# Fitting a nanobody to PqqD

How can one binder satisfy a greasy patch, the acidic side chains around it and a strand whose backbone needs hydrogen-bond partners? This site on coenzyme PQQ synthesis protein D (PqqD), from Bacillaceae, presents all three.

Target sequence: MKMLSVDKLSMETTIVQSPGNIISDMDGETVMISIDNGKYYNLGTIGGHIWKSIKIPITINKLISKLTSEFDVEISECQQEVIPFLEQLLNENIIKIEKGL

Starting nanobody: EVQLVESGGGLVQAGGSLRLFCAASGFPFRNYIFAWLRQAPGKRREWVADISIGGSANYADSVKDRFTISRDNAKNTVSLQMNSLKPEDTAIYFCARVFGIITDDDGSPTLTAYYWGQGTQVTVSS

A model of the two together, with the target as the first chain:
Amino acid sequence: MKMLSVDKLSMETTIVQSPGNIISDMDGETVMISIDNGKYYNLGTIGGHIWKSIKIPITINKLISKLTSEFDVEISECQQEVIPFLEQLLNENIIKIEKGL
Amino acid sequence: EVQLVESGGGLVQAGGSLRLFCAASGFPFRNYIFAWLRQAPGKRREWVADISIGGSANYADSVKDRFTISRDNAKNTVSLQMNSLKPEDTAIYFCARVFGIITDDDGSPTLTAYYWGQGTQVTVSS
């Protein structure tokens, strides 16, 4: 289990998908292939909903609110899992922070 | 409150079998991937097996063909059947709720999991 730096993602950070990844829905879970990274990602059900929600730029706090309204999970539980998951994807260039250049 | 409670561990002779159980509560069980991890004394925690939401299983090479992971969405349980046990299988076994899995071309997964149980001790005597 890895903990990534928290100072890269805050609740006000806006994130969006990076292009070029291949997505497949398989039995209620979302699988993604990054050709650039040479990796397969099983995002599960909740991760798949995250992926769809970040097609358009969204702040992390709005994403968390959306997930807690759609799933039977507490906000603190959601933050503990989702933020490190997003940090992993950010470090692997699967998602990006939208700040403008 | 997320709870994962492992049971079924114990002392067993080499060549024997054990079945571990993981009772899960406090969350929508069917939305998650689950894994069994183990930690032998003085060693790092090691992935043993995982089971996807759709029921597809993956195993570490060291346990392949001897261990079987299964899930029961109606009972909110995960199981690990362990056959042909060896002394090197001695460890504390943990059930983990897994958010996602990243698999490199070379095989070993990286799991994003922040919830696991207290573990159950498995001791295999020679």

Every structure here, and every verdict on whether binding rises, falls or holds, comes from computation rather than measurement. Each mutant is built on and compared with the baseline, the best design so far, which changes only when a mutant beats it. Numbering is sequential along each chain and follows no antibody scheme.

## 1. Ile102→Lys

Is Ile102→Lys predicted to strengthen or weaken the complex?

Result: It weakens it greatly.

In the binder's CDR3, Ile102 lies against target Lys39, Tyr41 and Gln88. The mutant has no reliable pose, plausibly because it trades branched hydrocarbon for a positive charge beside the target's own lysine.

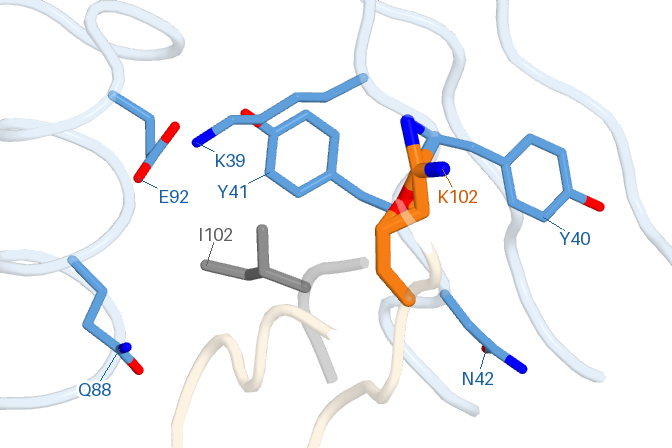
Ile102→Lys near target Lys39, Tyr41 and Gln88, with the old side chain gray, the new one orange and target residues blue. Here and below, any dashes link polar atoms that lie close in one sampled model; a bond that most other predictions lack is treated as absent in the text.

## 2. Gly54→Asn and Tyr114→Ile

Does modelled binding survive Gly54→Asn and Tyr114→Ile intact?

Result: No, it weakens.

Gly54 in CDR2 grazes target Asp27 and Glu29, while Tyr114 in CDR3 rests on target Glu81 and Pro84. Losing the flat ring may cost packing, but the mutant's placement is uncertain and either mutation could be responsible.

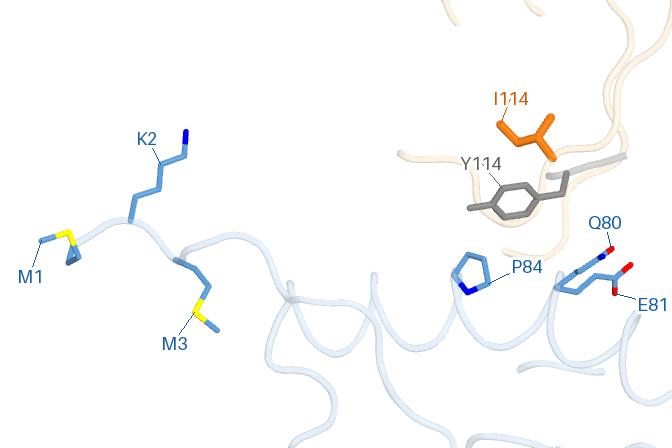
Tyr114→Ile near target Gln80, Glu81 and Pro84.

## 3. Gly100→Lys and Thr103→Asp

Is predicted binding better after Gly100→Lys and Thr103→Asp, or not?

Result: It is far worse.

Within CDR3, Gly100 brushes target Asn42, and Thr103 pairs backbone to backbone with target Tyr40. Two new charges might disturb this strand pairing, though no dependable structure shows how.

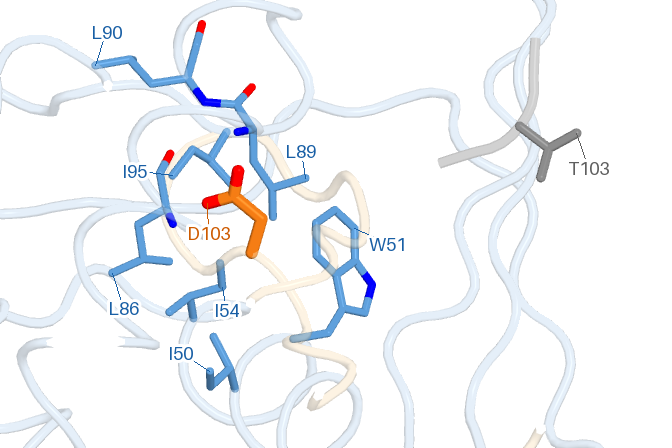
Thr103→Asp, laid onto the baseline's pose, with target Ile50, Trp51 and Leu89.

## 4. Asn31→Tyr and Phe99→Gly

Do Asn31→Tyr and Phe99→Gly give better computed affinity than the baseline has?

Result: No, much poorer affinity.

Asn31 in CDR1 touches target Phe71. Phe99 in CDR3 nestles among the target's helical residues Ile46, Gly47, Ile50, Glu81, Val82 and Phe85. Glycine would leave that largely hydrophobic pocket empty, a likely reason why this double mutant cannot be placed reliably.

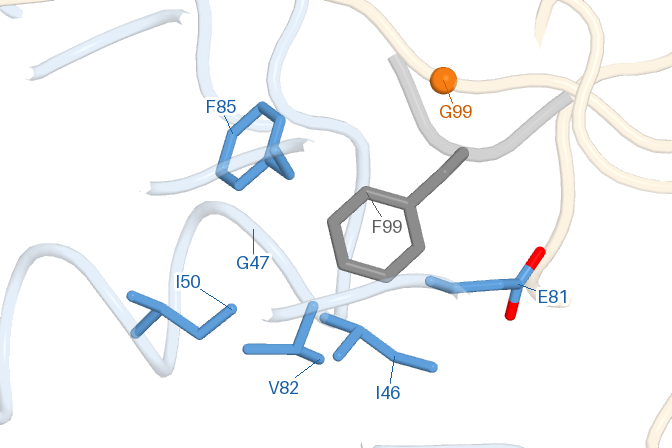
Phe99→Gly, laid onto the baseline's pose, with target Ile46, Ile50, Val82 and Phe85.

## 5. Thr103→Lys

Does Thr103→Lys strengthen or weaken the modelled complex?

Result: It weakens it.

Lysine could in principle keep the backbone hydrogen bond to target Tyr40, yet no convincing pose emerges. Perhaps threonine's branched side chain helps hold the loop in the extended shape that pairing requires.

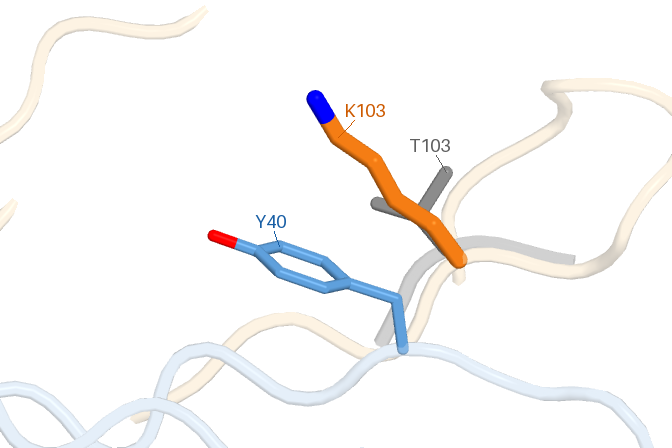
Thr103→Lys beside target Tyr40.

## 6. Tyr32→Phe

Is binding expected to survive Tyr32→Phe intact?

Result: No, it weakens.

Tyr32 in CDR1 leans on target Ile46. Phenylalanine keeps the ring and drops only the hydroxyl, yet the pose becomes uncertain. The packing contact alone does not explain this.

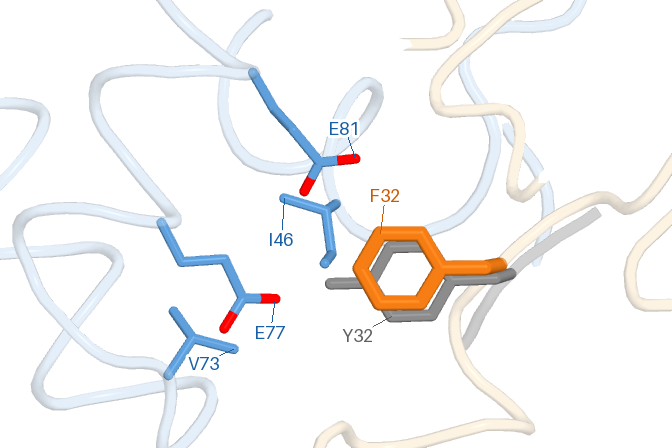
Tyr32→Phe with target Ile46, Val73, Glu77 and Glu81.

## 7. Arg97→Tyr

Is computed binding better after Arg97→Tyr, or not?

Result: It is much worse.

Arg97 in CDR3 forms salt bridges with target Glu77 and Glu81. Neutral tyrosine cannot balance those carboxylates, which probably explains why the mutant lacks a well-defined pose.

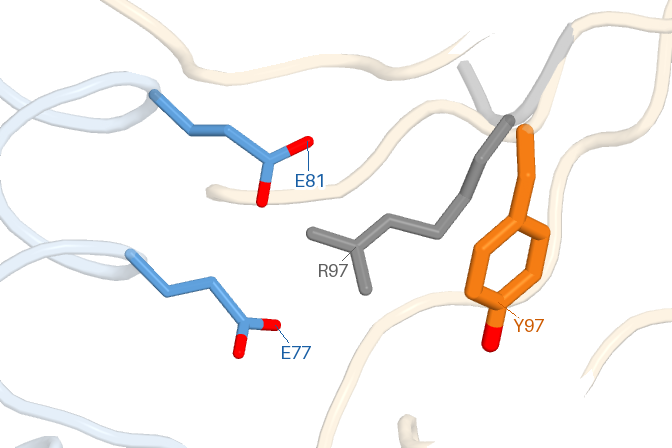
Arg97→Tyr, laid onto the baseline's pose, with target Glu77 and Glu81.

## 8. Ser52→Ile and Asp104→Ser

Do Ser52→Ile and Asp104→Ser improve on the baseline's predicted affinity?

Result: No, it is poorer.

Ser52 in CDR2 hydrogen-bonds to target Glu29, and Asp104 in CDR3 forms a salt bridge with target Lys39. The mutations remove both the hydroxyl and the charge. Either loss could matter, and no trustworthy pose distinguishes them.

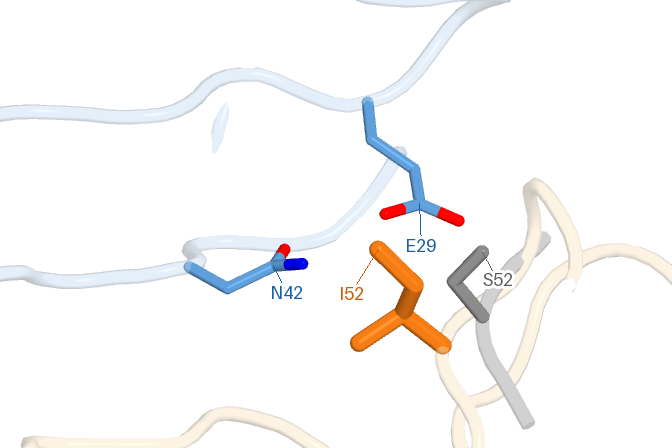
Ser52→Ile near target Glu29 and Asn42.

## 9. Asn31→Tyr

Does Asn31→Tyr alone strengthen or weaken the predicted complex?

Result: It strengthens it greatly.

Asparagine meets only target Phe71, whereas tyrosine also covers Thr45 and Ile46, presumably burying more nonpolar surface. Binder Gly54 gains a backbone hydrogen bond to target Glu29 too. This points to Phe99→Gly as the harmful change in mutant 4. Tyr31 enters the baseline.

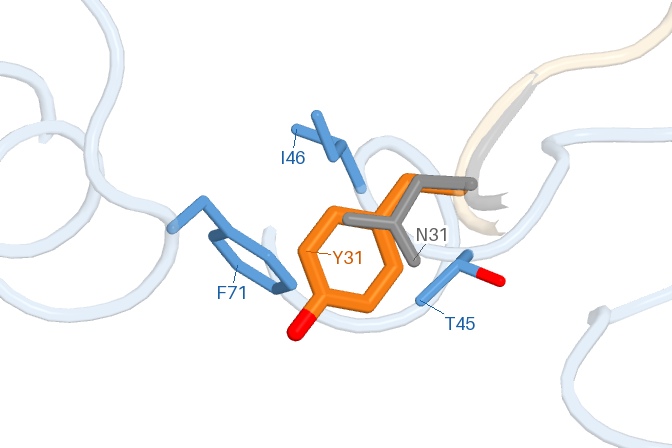
Asn31→Tyr with target Thr45, Ile46 and Phe71.

## 10. Thr112→Ser and Tyr114→His

Does computed binding survive Thr112→Ser and Tyr114→His intact?

Result: Yes, and it improves.

In CDR3, Thr112 has no steady partner, while serine just reaches target Phe85. Histidine keeps a flat ring against target Glu81 and Pro84, which isoleucine in mutant 2 cannot offer. Such similar contacts leave the gain unexplained. Both mutations carry forward.

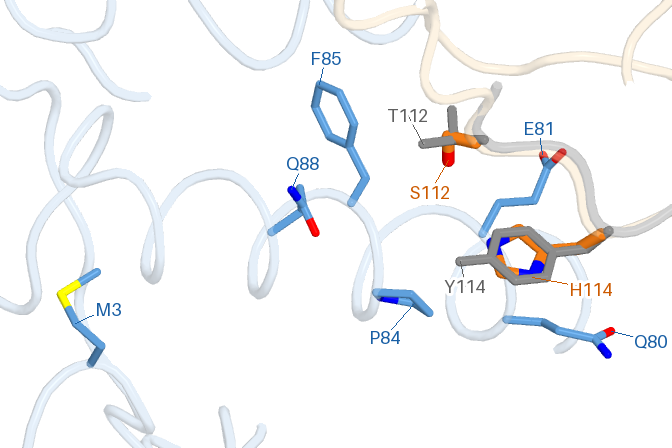
Tyr114→His and Thr112→Ser near target Gln80, Glu81, Pro84 and Phe85.

## 11. Ser52→Ile and Thr103→Ser

Is modelled binding better after Ser52→Ile and Thr103→Ser, or not?

Result: It is worse.

Binder Ile52 presses hydrocarbon against target Glu29 in place of a hydrogen bond. Ser103 still pairs with target Tyr40, but Asp104 loses its salt bridge to target Lys39, and Asp105 its backbone bond to target Gly38. Either a poorly satisfied carboxylate or a looser CDR3 could contribute.

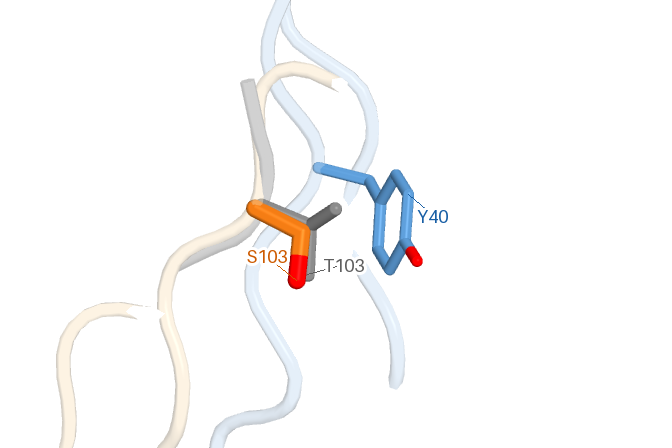
Thr103→Ser beside target Tyr40.

## 12. Phe99→Val

Does Phe99→Val give better expected affinity than the baseline has?

Result: No, far poorer affinity.

Valine reaches target Glu81 and Phe85 but gives up Ile46, Gly47, Ile50 and Val82, so it seems too short for the pocket. Binder Asp105 also loses its bond to target Gly38, and binder His114 leaves target Pro84.

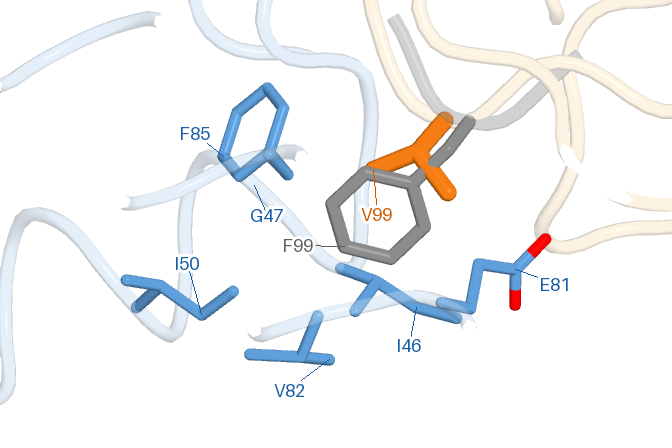
Phe99→Val among target Ile46, Ile50, Glu81 and Phe85.

## 13. Ile101→Ser and Asp104→Thr

Do Ile101→Ser and Asp104→Thr strengthen or weaken the computed complex?

Result: They weaken it greatly.

Ile101 in CDR3 pairs its backbone with that of target Asn42. Serine may support this strand less well, while threonine at 104 lacks the charge to bridge to target Lys39. With no credible pose, both explanations remain open.

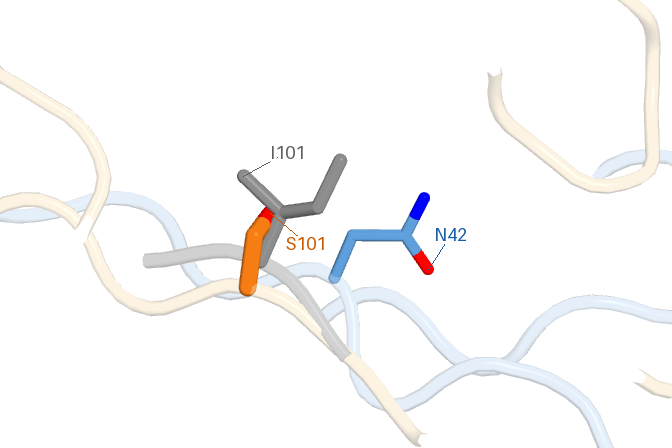
Ile101→Ser beside target Asn42.

## 14. Gly54→Gln and Asp105→Pro

Does predicted binding survive Gly54→Gln and Asp105→Pro intact?

Result: Yes, and it gets better.

Glutamine keeps glycine's backbone bond to target Glu29, adds hydrogen bonds to the backbone of target Met26 and Asp27, and lies against Met26 and Glu29. Proline, lacking an amide hydrogen, rests on target Gly38 without the former bond, and binder Ser52 loses its bond to target Glu29. The new contacts may outweigh these losses, or proline may stiffen CDR3. Both mutations join the baseline.

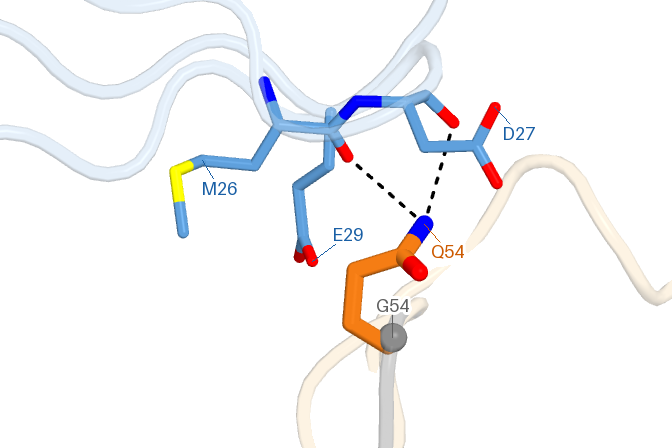
Gly54→Gln with target Met26, Asp27 and Glu29.

## 15. Ile53→Tyr and Gly100→Thr

Is binding expected to be better after Ile53→Tyr and Gly100→Thr, or not?

Result: It is far worse.

Ile53 in CDR2 fits against target Glu29, Gly44 and Thr45, its backbone bonding to Glu29. Tyrosine merely grazes that glutamate. Threonine presses on target Leu43 and Phe85, where glycine only skims the surface.

Binder Pro28 and Gln54 gain contact with target Val73 and Asp27, respectively, but Gln54 releases target Glu29, and binder Ile33 leaves target Asn42. Added bulk at either position may shift the whole fit.

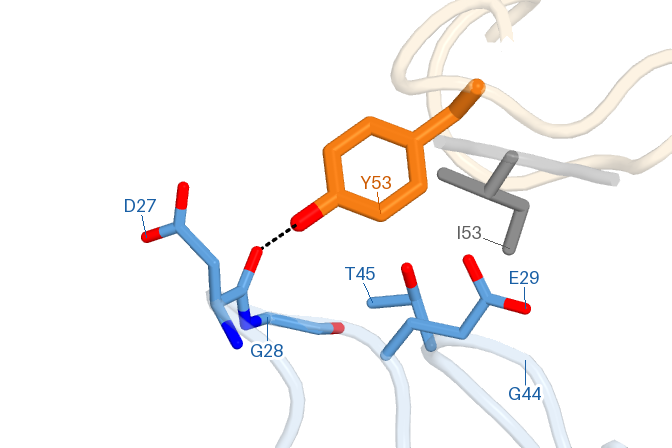
Ile53→Tyr near target Glu29, Gly44 and Thr45.

## 16. Ser52→Thr and Phe99→Leu

Do Ser52→Thr and Phe99→Leu give better modelled affinity than the baseline has?

Result: No, about equal affinity.

Threonine, like serine, lightly touches target Glu29 and Asn42. Leucine loses target Gly47, Ile50 and Val82 but keeps Glu81, Phe85 and, unlike valine, Ile46. That reach may suffice in this pairing. Neither mutation is kept.

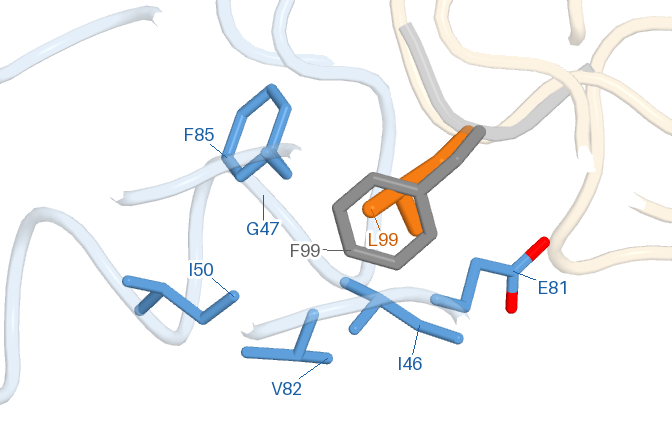
Phe99→Leu among target Ile46, Ile50, Glu81 and Phe85.

## 17. Phe99→Leu and Ile101→Leu

Are Phe99→Leu and Ile101→Leu predicted to strengthen or weaken the complex?

Result: They weaken it sharply.

Binder Leu99 sits as in mutant 16, and Leu101 keeps the backbone bond to target Asn42 while adding packing there. Ile102 gains target Glu92, and Pro105 loses target Gly38. The comparison casts suspicion on Leu101, which lacks isoleucine's strand-favoring β-branch, although it is not tested alone.

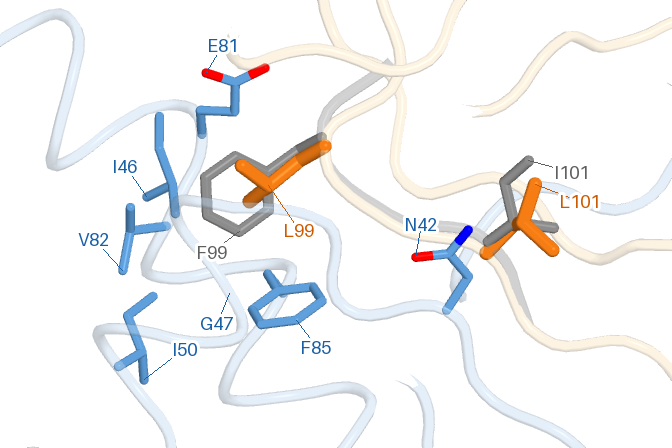
Phe99→Leu and Ile101→Leu with target Asn42, Ile46, Glu81 and Phe85.

## 18. Pro28→Thr

Does modelled binding survive Pro28→Thr intact?

Result: Yes, and it improves.

Pro28 in CDR1 hardly reaches target Phe71. Threonine hydrogen-bonds to target Asp72 through both backbone and side chain, probably because it supplies the amide hydrogen and hydroxyl that proline lacks. Thr28 is kept.

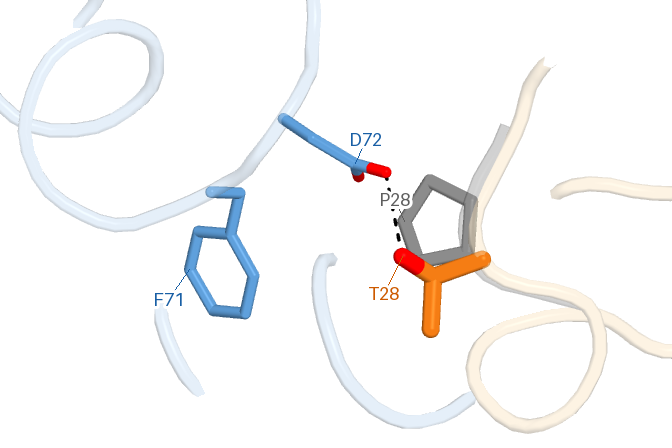
Pro28→Thr near target Phe71 and Asp72.

## What does this target want from a binder?

The best design is mutant 18, which carries Pro28→Thr, Asn31→Tyr, Gly54→Gln, Asp105→Pro, Thr112→Ser and Tyr114→His and is predicted to bind far better than the starting nanobody.

Final sequence: EVQLVESGGGLVQAGGSLRLFCAASGFTFRYYIFAWLRQAPGKRREWVADISIQGSANYADSVKDRFTISRDNAKNTVSLQMNSLKPEDTAIYFCARVFGIITDPDGSPTLSAHYWGQGTQVTVSS

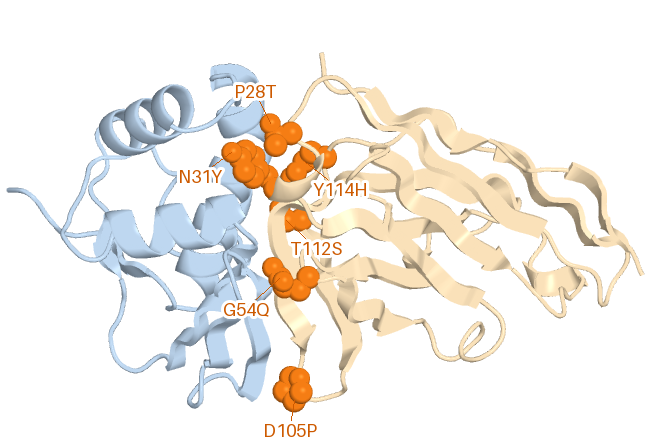
The final complex, with the target pale blue, the binder pale orange and side chains that differ from the start as orange spheres.

Against the target's helices, the predictions favor a large hydrophobic side chain at binder position 99, most dependably phenylalanine, with tyrosines at 31 and 32 and Arg97 facing target Glu77 and Glu81. Along the target's strand, they favor β-branched Ile101, Ile102 and Thr103, and designs that keep Asp104 opposite target Lys39.

At the rim, they prefer binder Ile53 alongside hydrogen-bond donors: Thr28 for target Asp72, and Gln54 for the target's backbone. Support for Gln54 is shared with Pro105. Likewise, binder Ser112 and His114 help as a pair, and finally meet target Phe85 and Gln80, respectively.

The predictions argue against small residues at binder position 99, lysine at 102 or 103, and removing the charge at 97. More tentatively, since the evidence comes from double mutants, they disfavor isoleucine at 52 and added bulk at 53 or 100.